A minibinder against a GIY-YIG nuclease family protein

A phenylalanine is the only aromatic residue in the binding site of this target, a GIY-YIG nuclease family protein from a Methanomassiliicoccales archaeon. It sits in a loop, near an exposed strand flanked by helices. All structures and effects on binding described here are computed, not measured.

Target sequence: MRSSPGAYVLVVHLSAPAAIGVGSLGPISLEEGHYLYCGSAQAGLMPRLARHMRPDKKKHWHIDFLTCAGSALGALVLKGGKDTECRLADAVSDIPGVEPVGRGFGSSDCGCPTHLFHVRNDVPLSTVLDVLRSSFPNGDLNGQSI

Starting binder, 84 residues: MDYLFRFKVKIDGKEVILEGIPVMPLGDSKDEILFPLKYKEGKVVIVTLELENGKVKKEKAKIIPFEKIENLDEGTPIEVELLN

Predicted structure:
């Protein structure tokens, strides 16, 4: 887990509504609550997750605008690269109680409309995370998780 | 399951309560769960819960600068207590 490459679903909390300017995507209006972001780290999961936790950083990726406005709390991780990231986004999009946010957010290299999702505030985060975990019982896509 | 964990850690002689959601593999049971918890600017507390059969067997923690987090063997051990 230390320097391992991988894909992840990052959990971010936004304590108040915000509007963030996301580079070429332009402004995105955000409700308060929990967000799920699908990403991947080629150089290592832990350094990437630590970067997501820093509030003061130069914004390089779309997700940096969100994590500077809110707080990264944790993540569910898989082995795999960019293909795995895109498949994670597909899986998250199917979970009842999540809504896509921002067209093209973090998804420029795949057919997914977005890699960012808002958990409806009337749905427990634990329910959504439980559904996601059950979709990958082997912890990888090669184990035929749906 | 409940994904929010609370920890009491001792840093520089003072007790601090930290909360976080785990960093864990999707899917099957794990023998360890990690919590990278914010502390002061430039530092993070890494809590590790060692599991056996889905139950917490052992907890340990360390404090480490953000720039050194890729080397999890680094950092200064600190006292920790899982509160939930």
């Amino acid at each position: 887990m230390r320097s391992s490459p991988g894909a992840y679903v990052l959990v971010v909390h936004l304590s108040a509504p915000a509007a963030i300017g996301v580079g070429s995507l332009g402004p995105i209006s955000l409700e308060e609550g929990h967000y799920l972001y699908c990403g991947s780290a080629q150089a290592g999961l832990m350094p990437r997750l630590a970067r997501h936790m820093r509030p003061d950083k130069k914004k390089h990726w779309h997700i940096d605008f969100l994590t500077c406005a809110g707080s990264a709390l944790g993540a569910l991780v898989l082995k795999g690269g960019k293909d795995t990231e895109c498949r994670l986004a597909d899986a998250v999009s199917d979970i009842p109680g999540v809504e896509p946010v921002g067209r093209g957010f973090g998804s420029s290299d795949c057919g997914c409309p977005t890699h960012l999702f808002h958990v409806r505030n009337d749905v427990p985060l634990s329910t959504v995370l439980d559904v996601l975990r059950s979709s990958f019982p082997n912890g990888d896509l090669n184990g035929q998780s749906i | 399951m409940d994904y929010l964990f609370r920890f009491k850690v001792k840093i520089d002689g003072k007790e601090v309560i930290l909360e976080g959601i785990p960093v864990m593999p999707l899917g099957d049971s794990k023998d360890e769960i990690l919590f990278p918890l914010k502390y002061k600017e430039g530092k993070v507390v890494i809590v590790t819960l060692e599991l056996e059969n889905g139950k917490v067997k052992k907890e340990k923690a360390k404090i480490i600068p953000f720039e050194k987090i890729e080397n999890l063997d680094e950092g200064t051990p600190i006292e920790v207590e899982l509160l939930n």

At the start, binder residues 21 to 26 run along the target's strand, forming backbone hydrogen bonds with Leu73, Ala75 and Val77. On one side, binder Tyr3 and Leu26 meet the target helix bearing Arg133. On the other, binder Pro36, Phe66 and Ile69 cover the target helix bearing Met46 and Met53. Every mutation is in the binder, and each variant is made from the current lead, initially the starting design.

1. With p.Pro22Ala and p.Ile69Glu, binding is expected to stay about level with the current lead. In a binder loop, Glu69 exchanges nonpolar contact with target Met46 and Ala50 for a salt bridge to target Arg54. Binder residues 22 and 24 lose their backbone bonds to target Ala75. Gains and losses may cancel, and neither mutation is kept.

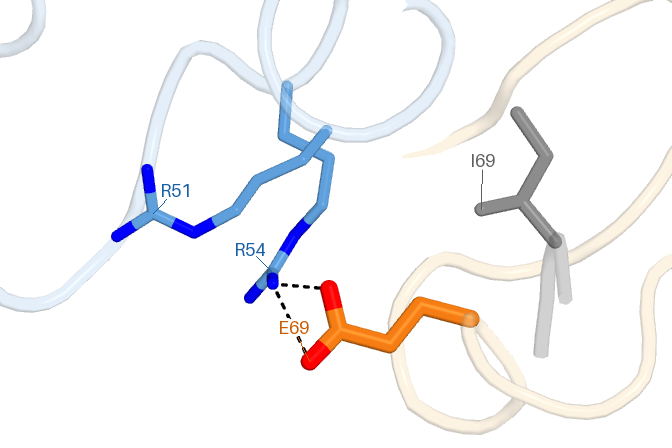
The p.Ile69Glu site near target Arg51 and Arg54, with the old binder laid onto the new pose; in close-ups the old side chain is gray, the new one orange and target residues blue. Dashes in these pictures mark polar contacts in a single prediction; only those that persist from model to model count as bonds in the text.

2. The p.Lys38Arg variant's predicted hold on the target is neither firmer nor looser than the current lead's. On a binder strand, Lys38 only grazes target Met53 and Ser71, whereas arginine rests against Met53 and Pro55 and hydrogen-bonds to Ser71. The added contacts bring no evident benefit, and lysine stays.

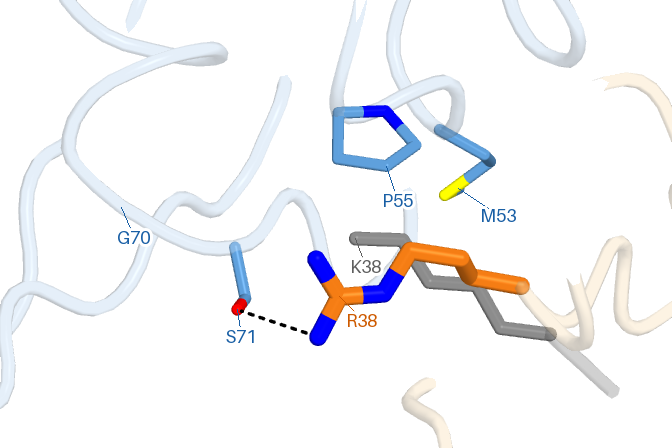
The p.Lys38Arg site with target Met53, Pro55, Gly70 and Ser71.

3. The p.Leu26Met variant is predicted to bind better and becomes the current lead. This loop residue occupies a hydrophobic pocket lined by target Leu76, Leu78, Leu132 and Phe136. Methionine keeps those neighbours and the backbone bond to target Val77, gives up Arg133, and reaches Val9 and Leu88. Its longer, unbranched chain probably fits deeper into the pocket.

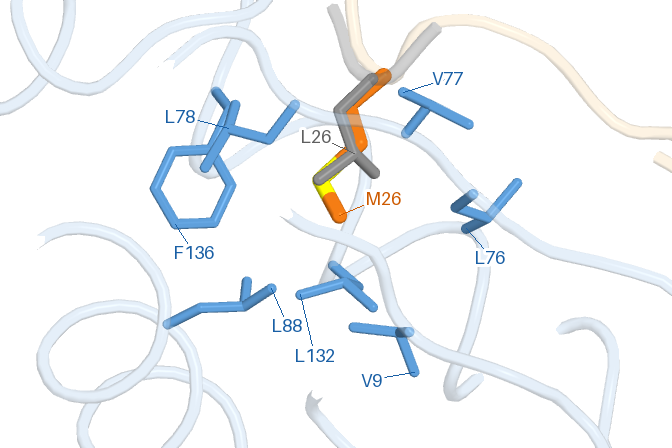
The p.Leu26Met site among target Val9, Leu76, Leu78, Leu88, Leu132 and Phe136.

4. Following p.Val23Ala and p.Glu70Met, the target is expected to be bound far worse, and both are dropped. In the current lead, Val23 on the pairing strand touches target Leu49, and Glu70 in a loop touches target Pro47. The variant cannot be placed reliably. Alanine may leave a gap beside Leu49, but the mutations' effects cannot be separated.

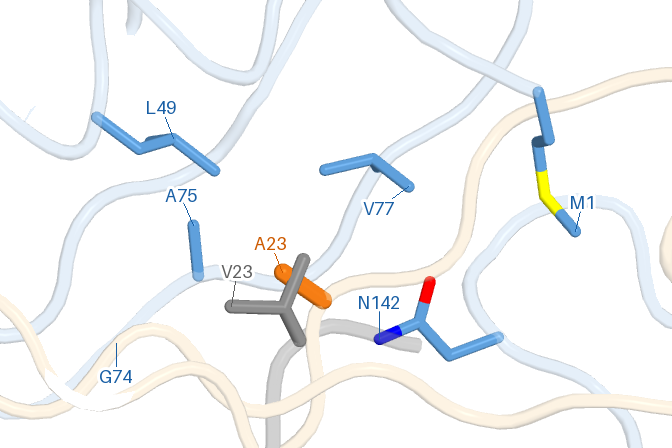
The p.Val23Ala site near target Leu49, Gly74, Ala75 and Val77.

5. With p.Ile64Leu introduced, predicted affinity falls sharply, so isoleucine stays. This binder strand residue has no consistent contact with the target, yet the variant finds no dependable binding position. Contacts do not explain the result; the binder's own fold may favor a β-branched side chain here.

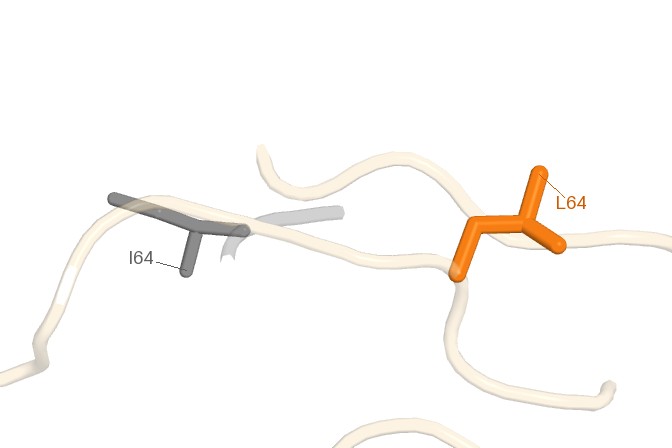
The p.Ile64Leu site, laid onto the earlier pose, with no target residue close enough to draw.

6. On this prediction, p.Val23Met would make binding weaker, and it is not kept. Methionine retains valine's contact with target Leu49 and adds Met46, but binder Ile21 loses touch with target Gly74. The longer side chain may crowd the paired strands, where compact valine sits comfortably.

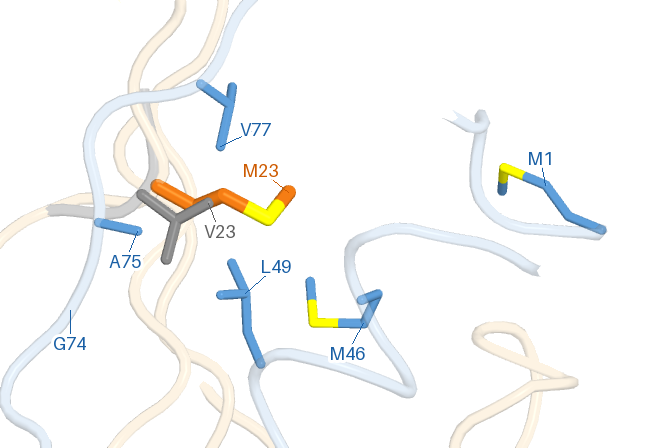
The p.Val23Met site with target Met46, Leu49, Gly74 and Ala75.

7. With p.Leu4Ile and p.Glu41Arg, binding is expected to decrease greatly, and the current lead stands. Both are binder loop positions: Leu4 makes no lasting target contact, and Glu41 lies near the like-charged target Asp56. Arginine could in principle relieve that repulsion, but no reliable complex emerges, and the cause remains unclear.

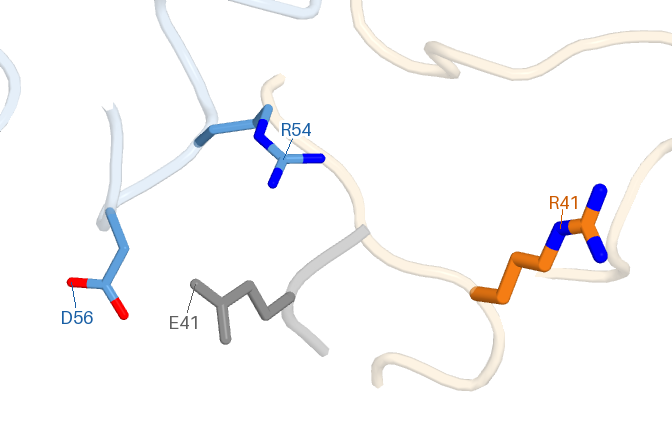
The p.Glu41Arg site, laid onto the earlier pose, near target Arg54 and Asp56.

8. Judged against the current lead, the variant with p.Pro36Leu, p.Val44Ile and p.Ile69Val has a much firmer predicted hold, and all three are carried forward. Binder Leu36 adds target Leu49 and Ala50 to proline's contacts with Met46 and Met53. On the next binder strand, Ile44 reaches target Ala50 and Met53, which valine did not. Binder Val69 keeps target Pro47 and Ala50 but releases Met46. Together they probably cover this nonpolar helix face more snugly, though no single mutation can be credited.

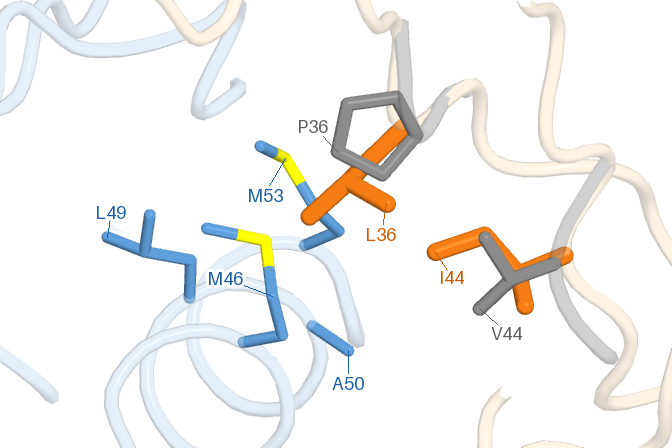
The p.Pro36Leu and p.Val44Ile sites against target Met46, Leu49, Ala50 and Met53.

9. The variant with p.Val23Asp and p.Leu72Phe is predicted to bind far worse and is discarded. In the current lead, binder Val23 touches target Met46 and Leu49, and binder Leu72, in a loop, also touches Met46. The variant has no trustworthy placement. Burying a carboxylate among nonpolar groups is usually costly, although the bulk of phenylalanine may also contribute.

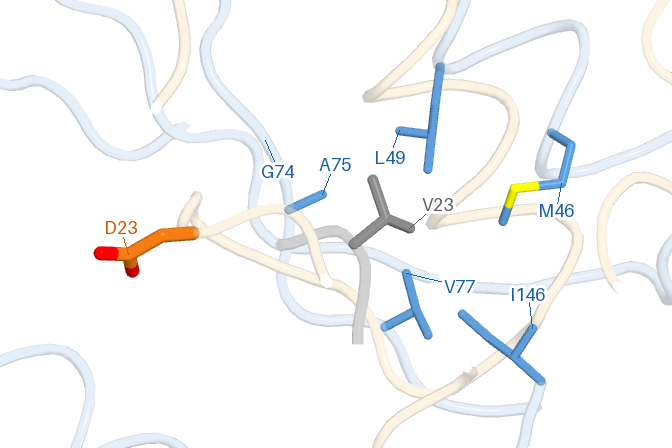
The p.Val23Asp site, laid onto the earlier pose, near target Met46, Leu49 and Ile146.

10. Following p.Asp73Gly, the target should, by prediction, be bound about as well as by the current lead. Neither residue at this binder loop position makes steady target contact. A backbone bond from binder Gly27 to target Arg133 disappears without apparent cost. Aspartate is retained.

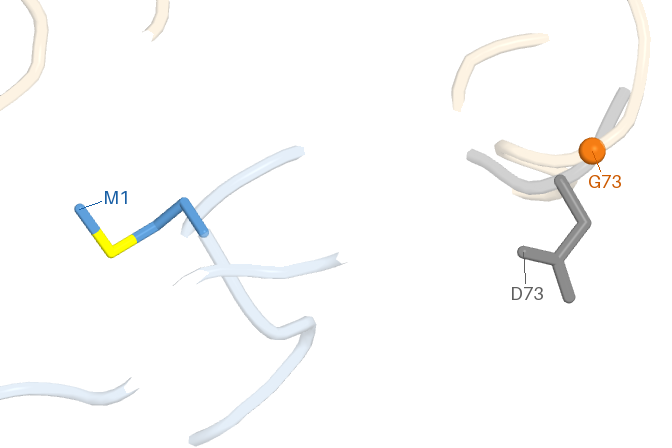
The p.Asp73Gly site near target Met1.

11. With p.Met26Val and p.Glu70Trp introduced, computed affinity drops steeply, and neither is kept. Binder Val26 loses the pocket contacts and the backbone bond to target Val77, which it now merely brushes. Binder Trp70 touches target Pro47 just as glutamate did. The vacated pocket is the likelier cause, since valine is short, but this pairing cannot prove it.

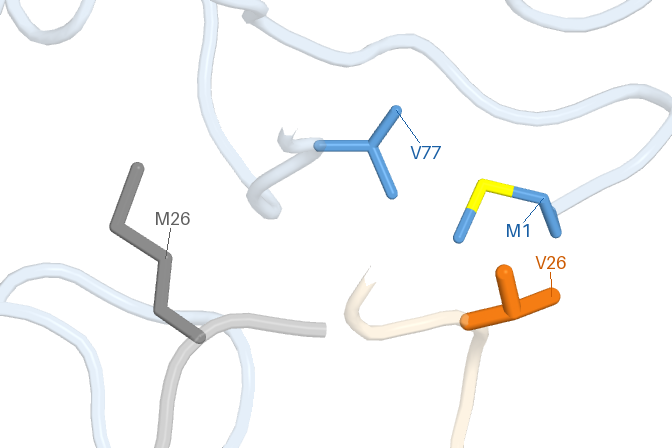
The p.Met26Val site near target Met1 and Val77, with the old binder laid onto the new pose.

12. On this prediction, p.Met1Tyr, p.Met24Tyr and p.Pro25Leu together would make binding much weaker, so all are dropped. The binder's first residue loses its backbone hydrogen bond to target Asp130. On the pairing strand, Tyr24 preserves methionine's contacts, while Leu25 touches target Val77 in place of Ile146. The binder shifts and its Met26 loses target Leu132, suggesting a poorer seat in the pocket.

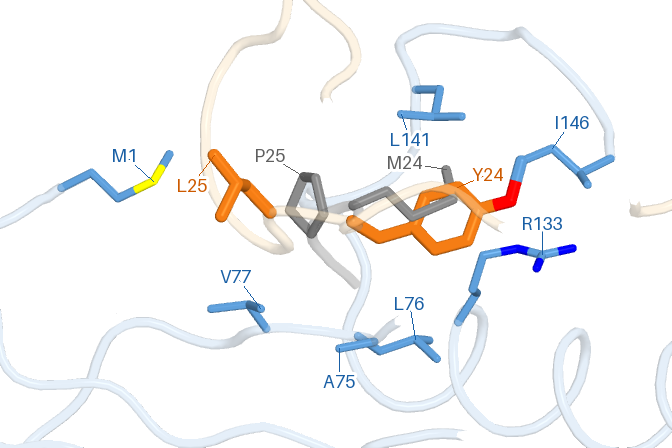
The p.Met24Tyr and p.Pro25Leu sites with target Ala75, Leu76, Val77, Arg133 and Ile146.

13. With p.Met26Trp and p.Asp28Trp, binding is expected to decrease greatly, and the current lead is unchanged. Binder Met26 had filled the pocket, while Asp28 in the same loop only skimmed target Arg133. The variant settles into no credible position. A rigid indole may be too broad for the pocket, though the second tryptophan could share the blame.

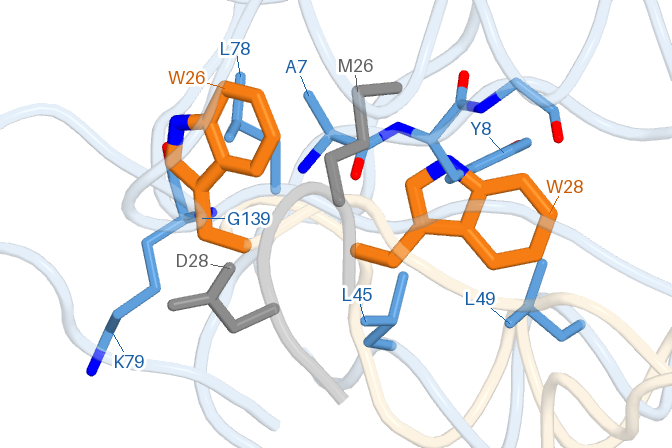
The p.Met26Trp and p.Asp28Trp sites, laid onto the earlier pose, near target Val9, Leu78, Lys79 and Gly139.

14. The variant with p.Leu34Ile and p.Lys38Pro has a firmer predicted hold and becomes the current lead. Both lie on the binder strand carrying Leu36. Ile34 keeps target Met46 and adds target Met1, whereas Pro38 gives up lysine's hydrogen bond to target Ser71 and lightly touches Met53. As with variant 2, bonding to Ser71 seems to matter little. Closer nonpolar fit may explain the gain, but neither mutation is tested alone.

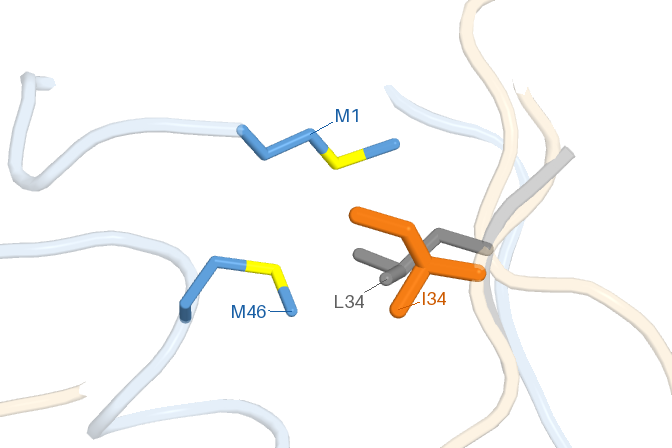
The p.Leu34Ile site with target Met1 and Met46.

15. The variant with p.Asp28Lys and p.Phe66Tyr is predicted to bind better, and both are carried forward. Binder Lys28 lies loosely beside target Pro137, Asn138 and Asp140, where a positive charge may be more welcome than a negative one. In another binder loop, Tyr66 keeps target Arg54 and trades Met53 for Ala50. Binder Gly27 gains a backbone bond to target Gly139, and binder Val23 and Ile34 meet target Ile146. The benefit may come from this closer engagement of the target's C-terminal tail.

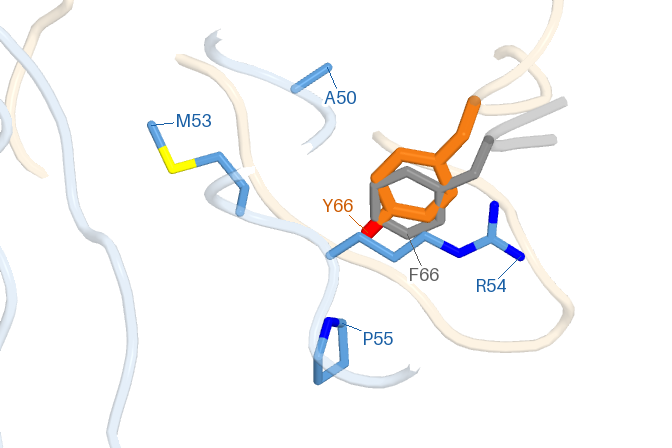
The p.Phe66Tyr site with target Ala50, Met53, Arg54 and Pro55.

16. Following p.Gly20Phe, the target is expected to be bound far worse, so glycine stays. On this binder strand, phenylalanine makes fuller contact with target Leu73 than glycine did. However, binder Gly27, Ile34 and Ile44 lose their links to target Gly139, Ile146 and Met53, respectively. The ring may displace the binder or strain its fold.

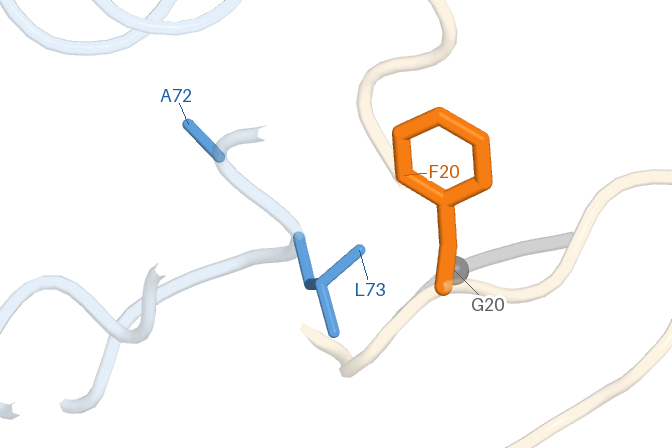
The p.Gly20Phe site beside target Ala72 and Leu73.

17. With p.Gly27Val introduced, modelled affinity falls, and the mutation is dropped. Valine leans against target Gly139 but loses glycine's backbone hydrogen bond to it. Farther off, binder Leu72 parts from target Arg2 and Ser3. Glycine probably lets this binder loop adopt a shape that a branched residue resists.

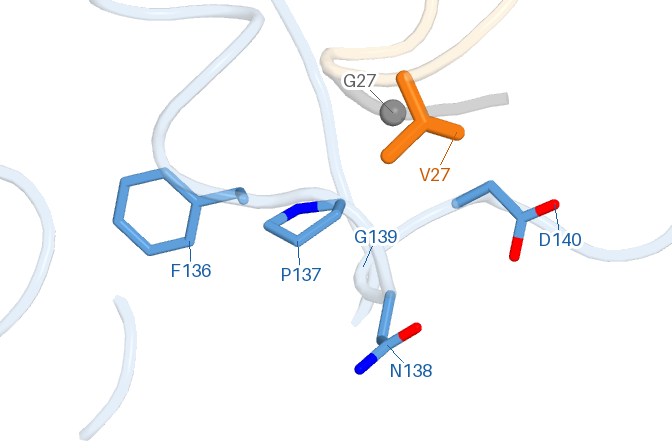
The p.Gly27Val site along the target loop from Phe136 to Asp140.

18. On this prediction, p.Lys30Phe, p.Ile44Val and p.Glu70Asn together would make binding much weaker, and none is kept. Binder Phe30 loses lysine's faint contact with target Gly143, while Asn70 still touches target Pro47. Returning binder position 44 to valine removes contact with target Ala50 and Met53, consistent with variant 8. The binder also loses contacts with target Gly139 and Ile146, so several causes are possible.

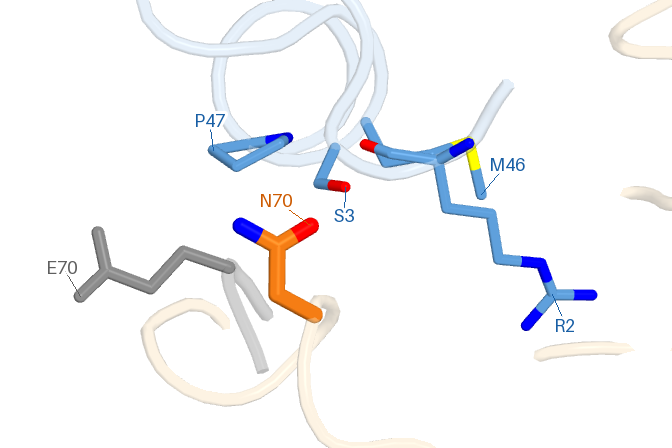
The p.Glu70Asn site near target Arg2, Ser3, Met46 and Pro47.

19. With p.Met26His, binding is expected to decrease greatly, and methionine is retained. Histidine makes no stable target contact, forfeiting the pocket and the backbone bonds to target Val77 and Gly139. This single mutation isolates the position and suggests that a polar ring is a poor match for the hydrophobic lining.

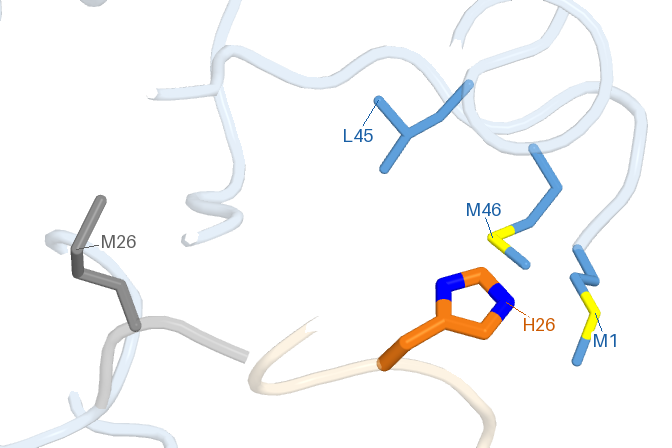
The p.Met26His site near target Met1, Leu45 and Met46, with the old binder laid onto the new pose.

The best design overall is variant 15, predicted to bind far better than the starting design, with a confidently modelled interface. It carries p.Leu26Met, p.Asp28Lys, p.Leu34Ile, p.Pro36Leu, p.Lys38Pro, p.Val44Ile, p.Phe66Tyr and p.Ile69Val.

Final binder: MDYLFRFKVKIDGKEVILEGIPVMPMGKSKDEIIFLLPYKEGKIVIVTLELENGKVKKEKAKIIPYEKVENLDEGTPIEVELLN

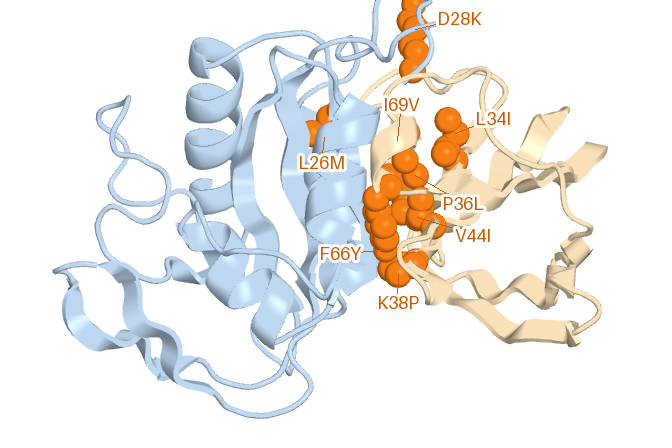
The final complex, with the target pale blue, the binder pale orange and side chains that differ from the start as orange spheres.

The predictions favor a binder whose residues 21 to 26 pair with the target's exposed strand, with hydrophobic side chains on both sides. Binder position 26 does best with flexible, nonpolar methionine in the pocket beside target Phe136, followed by glycine at 27 to bond with target Gly139. Binder position 23 favors compact valine against target Leu49.

Across the target helix from Met46 to Met53, the predictions favor aliphatic binder residues: Ile34, Leu36, Ile44 and Val69. These arrived in combinations, as did Lys28, Pro38 and Tyr66, so their individual worth is uncertain. At the edges of the final model, binder Tyr3 hydrogen-bonds to target Asp130, and binder Glu67 forms a salt bridge with target Arg54.

The predictions disfavor histidine at binder position 26, methionine at 23, bulk at 20, valine at 27 and leucine at 64, even though that last position is away from the target. Combined mutations also argue, less firmly, against valine or tryptophan at 26 and alanine or aspartate at 23. Added polar contacts at the rim bring no clear predicted gain; what the models favor is a close nonpolar fit that preserves the backbone pairing.